A minibinder against the molybdopterin synthase sulfur carrier subunit of a Planctomycetales bacterium

Target: MMSQNLDAEIVVDVLFFAGAAEAIGLKRLQLTVPAGSTLGDLSTRLEDCYPVLCRWAQSGRWAINEAFFDPSTVLEHPCTIAFIPPVSGG

Starting binder: SKAIEEAIRMFKEILKDIKDFIEENLSKEDIKELKSKIEKAIEKNKKKSSTEILKSLTLAAIFFLARKLEDKIPVEYLEKLLSYL

Predicted complex (target, then binder):
Amino acid sequence: MMSQNLDAEIVVDVLFFAGAAEAIGLKRLQLTVPAGSTLGDLSTRLEDCYPVLCRWAQSGRWAINEAFFDPSTVLEHPCTIAFIPPVSGG
Amino acid sequence: SKAIEEAIRMFKEILKDIKDFIEENLSKEDIKELKSKIEKAIEKNKKKSSTEILKSLTLAAIFFLARKLEDKIPVEYLEKLLSYL
């Protein structure tokens, strides 16, 4: 079944913190994905670009605004997401 | 709300060390927007424990501050906030 905006792309700002930001050398990047992509799709693409992120594939968490979301979450509109690695000492 | 009151008290304590930085680097309009985001997080989580509410407030602050201040926010402030998640 085709959605009306299969060719539409959305802009996603991705924030990295703590050890993840240090490991990739970036605190923020921006990318475009098709509307309807999942967080899992985006996560896979980021891990392909920055393989070091794979060290947190099972322990890291993705957040949008005030909540954590699972990989099946669908991104329909431009947004900012954050990758939150586990933080020691907490 | 006892859970809400406790979460707000703990959140204010977490933020006390960065409050001056926030006031010096955000406009009054941005601070109003931050307060609005915090109020929304409280409403979305009002039935949860104080610990769960605090995590949501802290996450909302992290997102807002990182977006508005980008590279201006000292990394140690973000790391302190992250430690409460």

The site lies mainly on the target's strands, where Leu15, Phe17, Ala63, Ala82 and Ile84 offer a nonpolar surface. Around it are the charged Lys27 and Arg28 and a loop from Ile64 to Phe68 that carries Glu66. All structures and binding effects here are computed, not measured. Mutations always refer to the binder.

Step 1. p.Ala41Arg, p.Leu59Arg and p.Phe63Ile alter three packing residues. Helix 2's Ala41 touches target Glu66, while helix 3's Leu59 and Phe63 cover the target's Ala63 and adjoining loop. Predicted binding falls far below that of the starting design. No reliable pose emerges, possibly because Arg59 brings charge into a closely packed position.

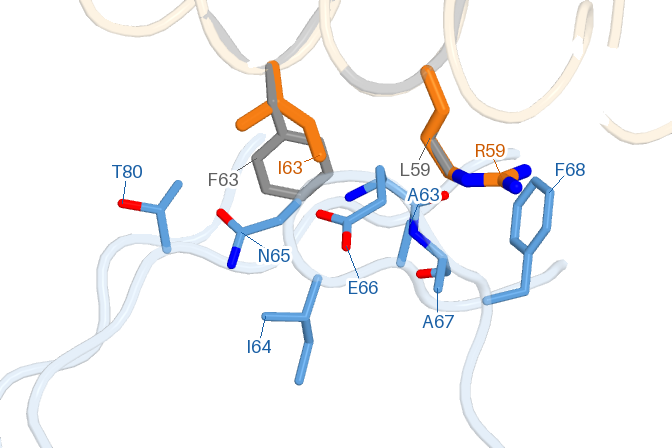
p.Phe63Ile and p.Leu59Arg, overlaid on the earlier pose near target Ala63 to Phe68, with old side chains gray, new ones orange and target residues blue. Each close-up shows one of several predicted models, with close polar atoms joined by dashes; the text follows the consensus of the predictions, so the two can differ.

Step 2. p.Phe63Met, p.Glu70Pro and p.Leu78Pro replace the same aromatic ring, a loop salt bridge to target Arg28 and a helix 4 contact with target Phe17. Predicted binding is weaker. The pose is uncertain, and proline may disrupt helix 4.

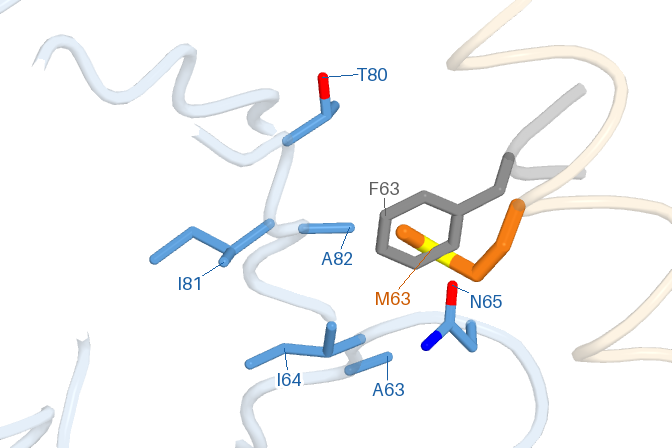
p.Phe63Met beside target Ala63, Asn65, Thr80 and Ala82.

Step 3. p.Arg67Phe, p.Glu70Arg, p.Glu79Lys and p.Leu85Arg come together. The old residues respectively hydrogen-bond to target Thr80, pair with Arg28, graze Ala18 and rest on Phe68. The variant is predicted to engage the target far less strongly than the starting design. It has no dependable pose; repulsion between binder Arg70 and target Arg28 may contribute.

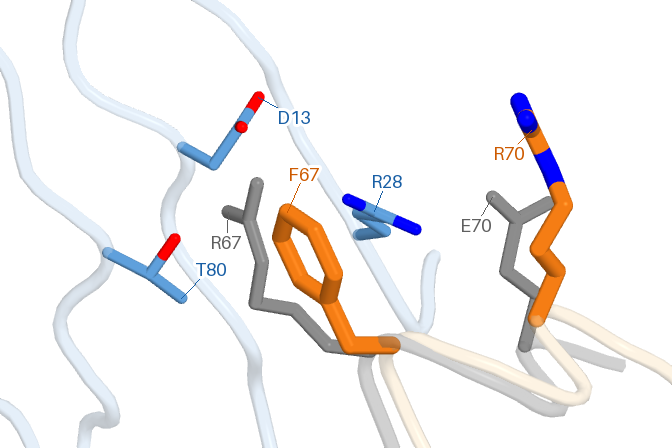
p.Arg67Phe and p.Glu70Arg near target Asp13, Arg28 and Thr80.

Step 4. p.Ala41Gln and p.Leu85Lys replace nonpolar residues touching target Glu66 and Phe68, respectively. Interaction is predicted to be disfavoured. The binder cannot be placed confidently, perhaps because these longer, polar side chains pack less well.

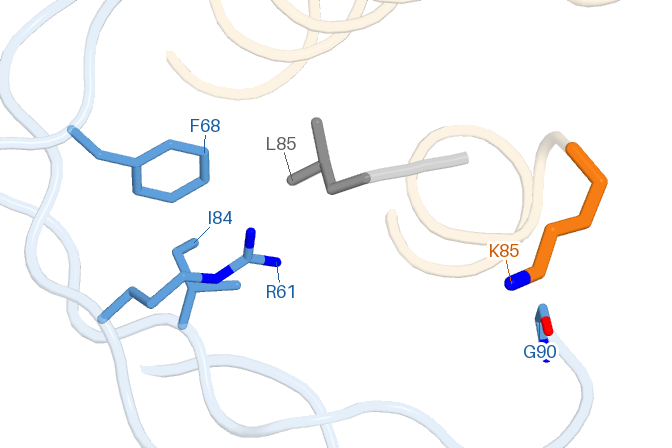
p.Leu85Lys, overlaid on the earlier pose near target Arg61, Phe68 and Ile84.

Step 5. p.Ile62Leu and p.Arg67Leu alter helix 3, where Ile62 meets target Phe17 and Arg67 hydrogen-bonds to target Thr80. The prediction is a gain in affinity, and both mutations are kept. Leu62 still meets Phe17, while Leu67 trades the hydrogen bond for packing on target Leu15 and Thr80. Broader nonpolar contact or leucine's preference for helices may explain the gain.

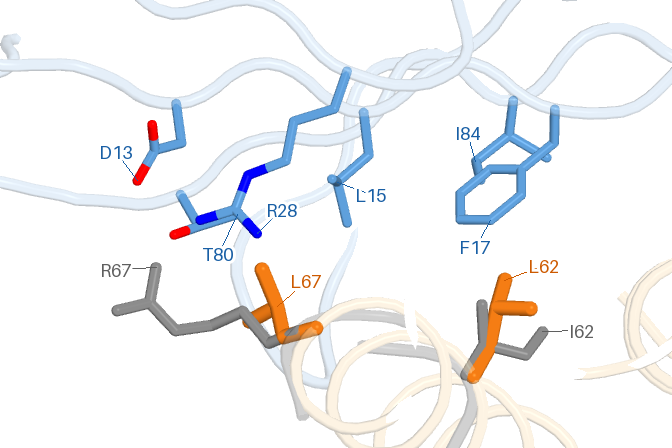
p.Arg67Leu and p.Ile62Leu with target Leu15, Phe17 and Thr80.

Step 6. p.Leu59Phe, p.Leu62Val, p.Glu70Asp and p.Leu82Phe resize three leucines covering target Ala63, Phe17 and Ile84, and shorten the partner of target Arg28. The modelled interface binds far worse than in the best design so far. No trustworthy pose is found; the two rings may crowd a surface that accommodates leucine.

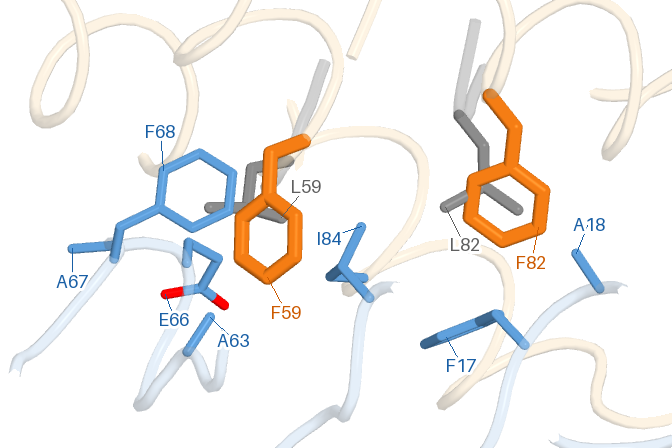
p.Leu59Phe and p.Leu82Phe near target Phe17, Ala63, Phe68 and Ile84.

Step 7. p.Glu29Lys, p.Phe63Ile and p.Glu79Tyr change two residues without steady contacts, plus the ring spanning target Ala63 to Asn65 and Thr80 to Ala82. Predicted binding rises, and all three are carried forward. Lys29 stays off the interface, Ile63 makes a smaller contact with target Asn65 and Ala82, and helix 4's Tyr79 reaches target Ala18 and Val87. That new packing is a plausible cause. Isoleucine at 63, also present in step 1, is evidently tolerated here.

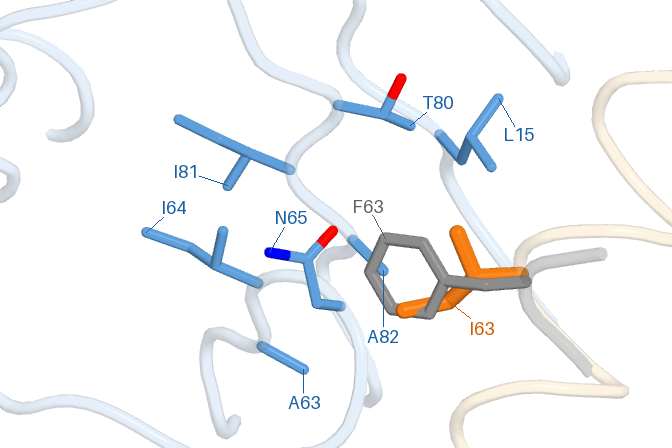
p.Phe63Ile beside target Ala63, Asn65 and Ala82.

Step 8. p.Ala60Pro, p.Leu67Ile and p.Asp71Glu affect contacts with target Glu66, the Leu15–Arg28–Thr80 patch and Lys27, respectively. Predicted binding is much weaker. Glu71 keeps the salt bridge, but Ile67 touches only Leu15. Target Glu66 still meets Pro60 and gains binder Lys37, yet loses Ala41, Lys44 and Ser56, suggesting that proline distorts helix 3.

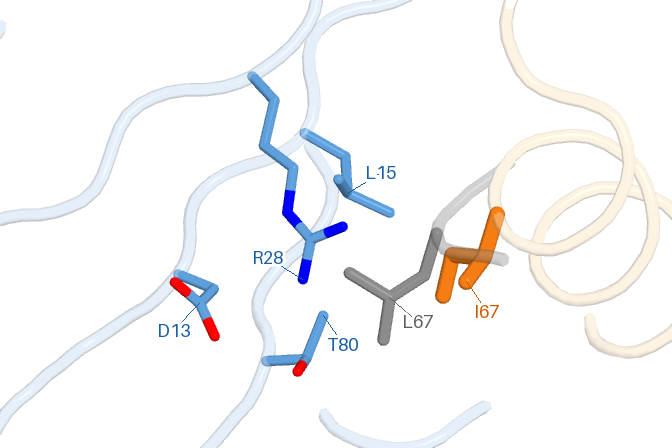
p.Leu67Ile near target Leu15, Arg28 and Thr80.

Step 9. p.Asn45Thr and p.Leu54Phe change a helix 2 residue that brushes target Glu66 and a helix 3 residue with no steady contact. The variant is predicted to engage the target far less strongly than the best design so far. Its pose is unreliable, and the old contacts do not explain the loss.

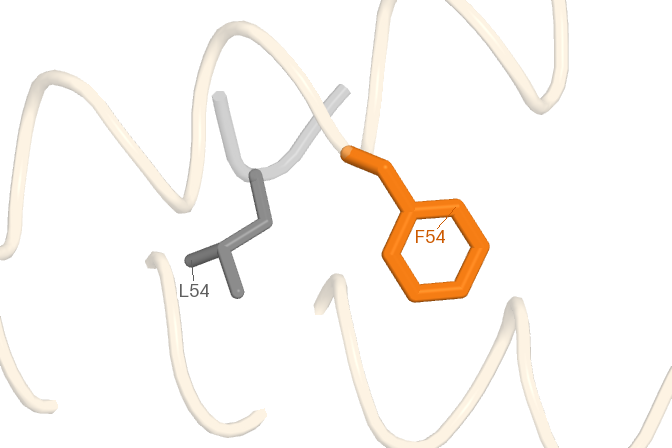
p.Leu54Phe, overlaid on the earlier pose, with no target residue close enough to draw.

Step 10. p.Ser56Thr, p.Leu78Arg and p.Leu82Phe replace a serine hydrogen-bonded to the backbone of target Glu66, a leucine now without steady contact, and a leucine on target Phe17 and Val87. Interaction is predicted to be strongly disfavoured. No clear pose results, and as in step 6, phenylalanine may be too bulky at 82.

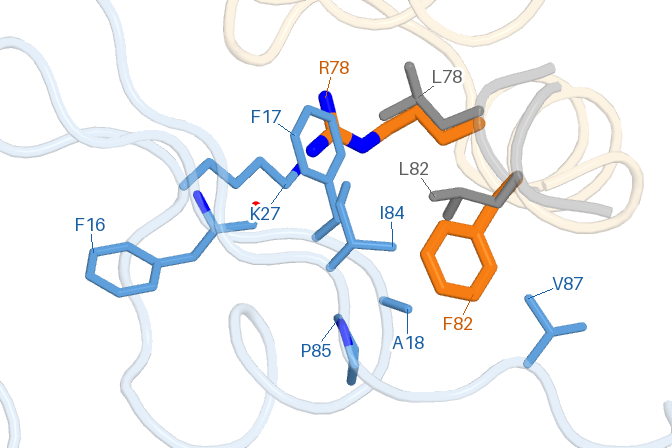
p.Leu82Phe and p.Leu78Arg near target Phe17, Ile84 and Val87.

Step 11. p.Ser56Asn, p.Leu62Val, p.Ile63Met and p.Leu67Lys alter helix 3's contacts with target Glu66, Phe17, Ala82 and Leu15, among others. A large loss in affinity is predicted. Met63 shifts toward target Thr80 and Lys67 hydrogen-bonds to it, but Asn56 disengages and Val62 scarcely reaches Phe17. Target Glu66 again exchanges binder Ala41 and Lys44 for Lys37. The lost anchoring probably outweighs the new contacts.

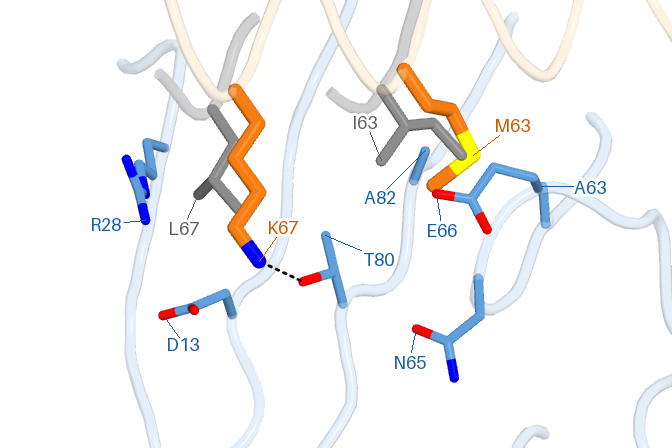
p.Ile63Met and p.Leu67Lys near target Asn65, Thr80 and Ala82.

Step 12. p.Lys44Arg, p.Ala66Val and p.Leu85Met alter the salt bridge to target Glu66 and the packing on target Phe17 and Phe68. The modelled interface binds far worse. The pose is unresolved; although each residue keeps its chemical class, branched valine may not fit against Phe17.

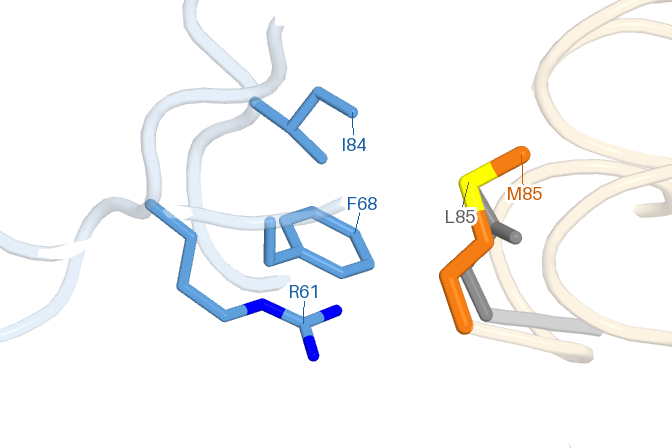
p.Leu85Met near target Arg61, Phe68 and Ile84.

Step 13. p.Ile4Val, p.Thr51Glu and p.Val75Glu change residues without steady contacts, while p.Leu67Arg restores arginine where leucine lies on target Leu15, Arg28 and Thr80. Predicted binding goes up, and all four are kept. Val4 and Glu51 remain off the interface and Arg67 only skims its patch, but helix 4's Glu75 forms a salt bridge with target Lys27. This pairing is the likeliest contributor, and Leu67 proves dispensable in this setting.

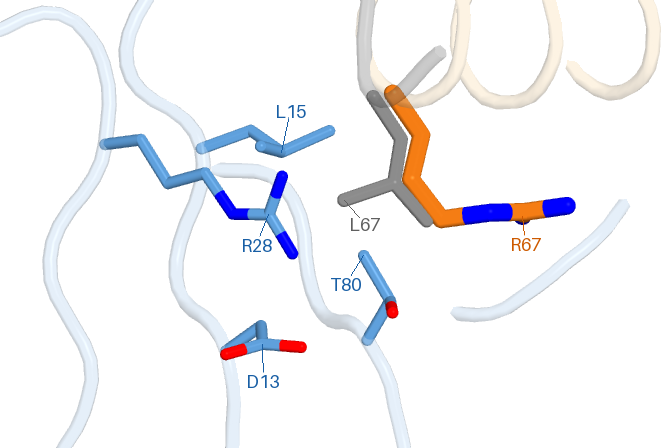
p.Leu67Arg near target Leu15, Arg28 and Thr80.

Step 14. p.Leu59Met, p.Ala60Val, p.Leu62Val and p.Tyr79Trp resize residues packed on the target's Glu66 loop, Phe17, Ala18 and Val87. Predicted binding is much weaker. Val60 and Trp79 keep their partners, and Met59 exchanges target Ala67 for Ile84. However, Val62 only grazes Phe17, and binder Ser56 and Ile63 lose packing on target Glu66 and Ala63, so helix 3 probably sits less snugly.

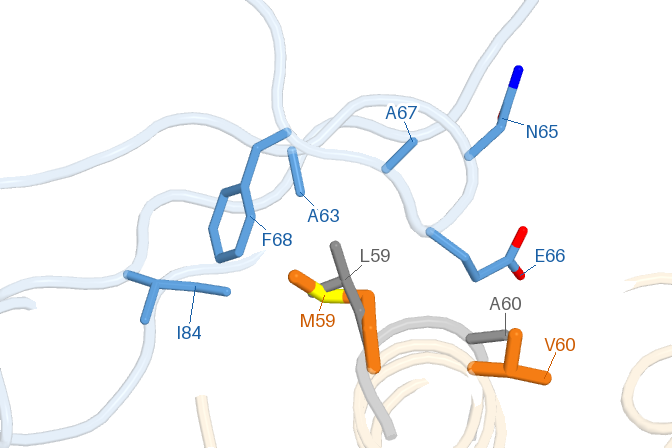
p.Leu59Met and p.Ala60Val with target Ala63, Glu66, Phe68 and Ile84.

Step 15. p.Ala60Glu, p.Ala66Arg and p.Glu75Met replace alanines touching target Glu66 and Phe17, and the glutamate paired with target Lys27. The variant is predicted to engage the target less strongly than the best design so far. Arg66 hydrogen-bonds to the target backbone at Phe16 and Lys27, and Glu60 does so at Glu66. Yet Glu60 also brings like charges together and Met75 loses the salt bridge, costs that probably exceed the gains.

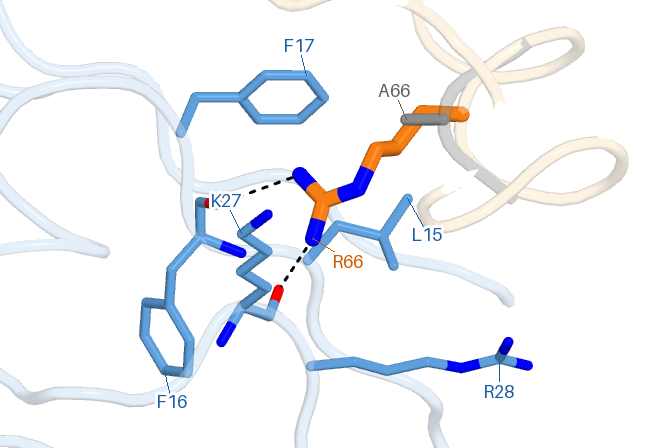
p.Ala66Arg with target Leu15, Phe16, Phe17 and Lys27.

Step 16. p.Glu6Lys and p.Lys37Arg change residues without steady contacts, and p.Glu70Gly replaces the partner of target Arg28. Interaction is predicted to be essentially unaffected, and the mutations are not kept. Lys6 and Gly70 make no steady contact, while Arg37 hydrogen-bonds to target Asn65 and Arg67 packs on target Thr80. Either these contacts offset the lost salt bridge, or it contributes little.

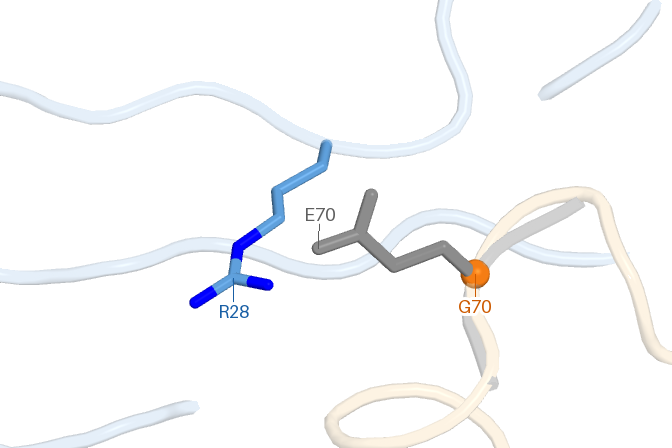
p.Glu70Gly beside target Arg28.

The best design overall is that of step 13, which has a confidently modelled interface and is predicted to bind far better than the starting design. It carries p.Ile4Val, p.Glu29Lys, p.Thr51Glu, p.Ile62Leu, p.Phe63Ile, p.Val75Glu and p.Glu79Tyr.

Final binder: SKAVEEAIRMFKEILKDIKDFIEENLSKKDIKELKSKIEKAIEKNKKKSSEEILKSLTLAALIFLARKLEDKIPEEYLYKLLSYL

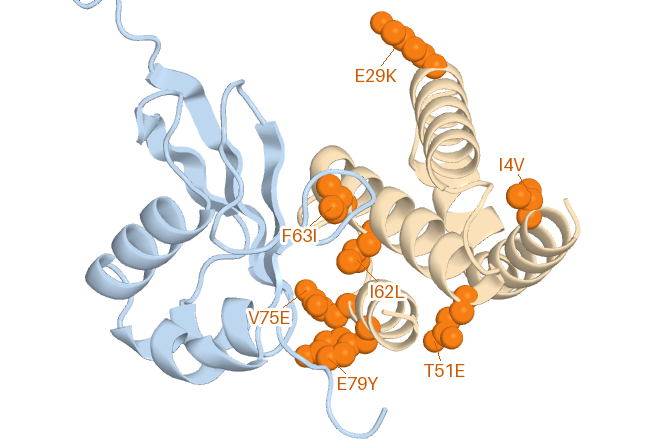
The final complex, with the target pale blue, the binder pale orange and the side chains that differ from the start as orange spheres.

No mutation is tested alone, so the preferences of individual positions are inferences. The predictions favour a closely fitted nonpolar centre. Binder Leu62, Ala66 and Leu82 surround target Phe17, Leu59 and Leu85 meet target Phe68, Ile63 covers target Ala63 and Ala82, and aromatic Tyr79 extends the contact to target Ala18 and Val87.

At the rim, they favour small residues at binder positions 41, 56 and 60 around target Glu66, with Ser56 bonding to its backbone and Lys44 pairing with its charge. Acidic residues at binder positions 71 and 75 suit target Lys27. Binder Glu70's bridge to target Arg28 appears replaceable, and position 67 accepts leucine or arginine.

The predictions argue against proline within helices, valine at binder position 62, phenylalanine at 82, larger side chains at 60 or 66, replacement of Leu59 or Leu85, and like charges facing target Glu66 or Arg28.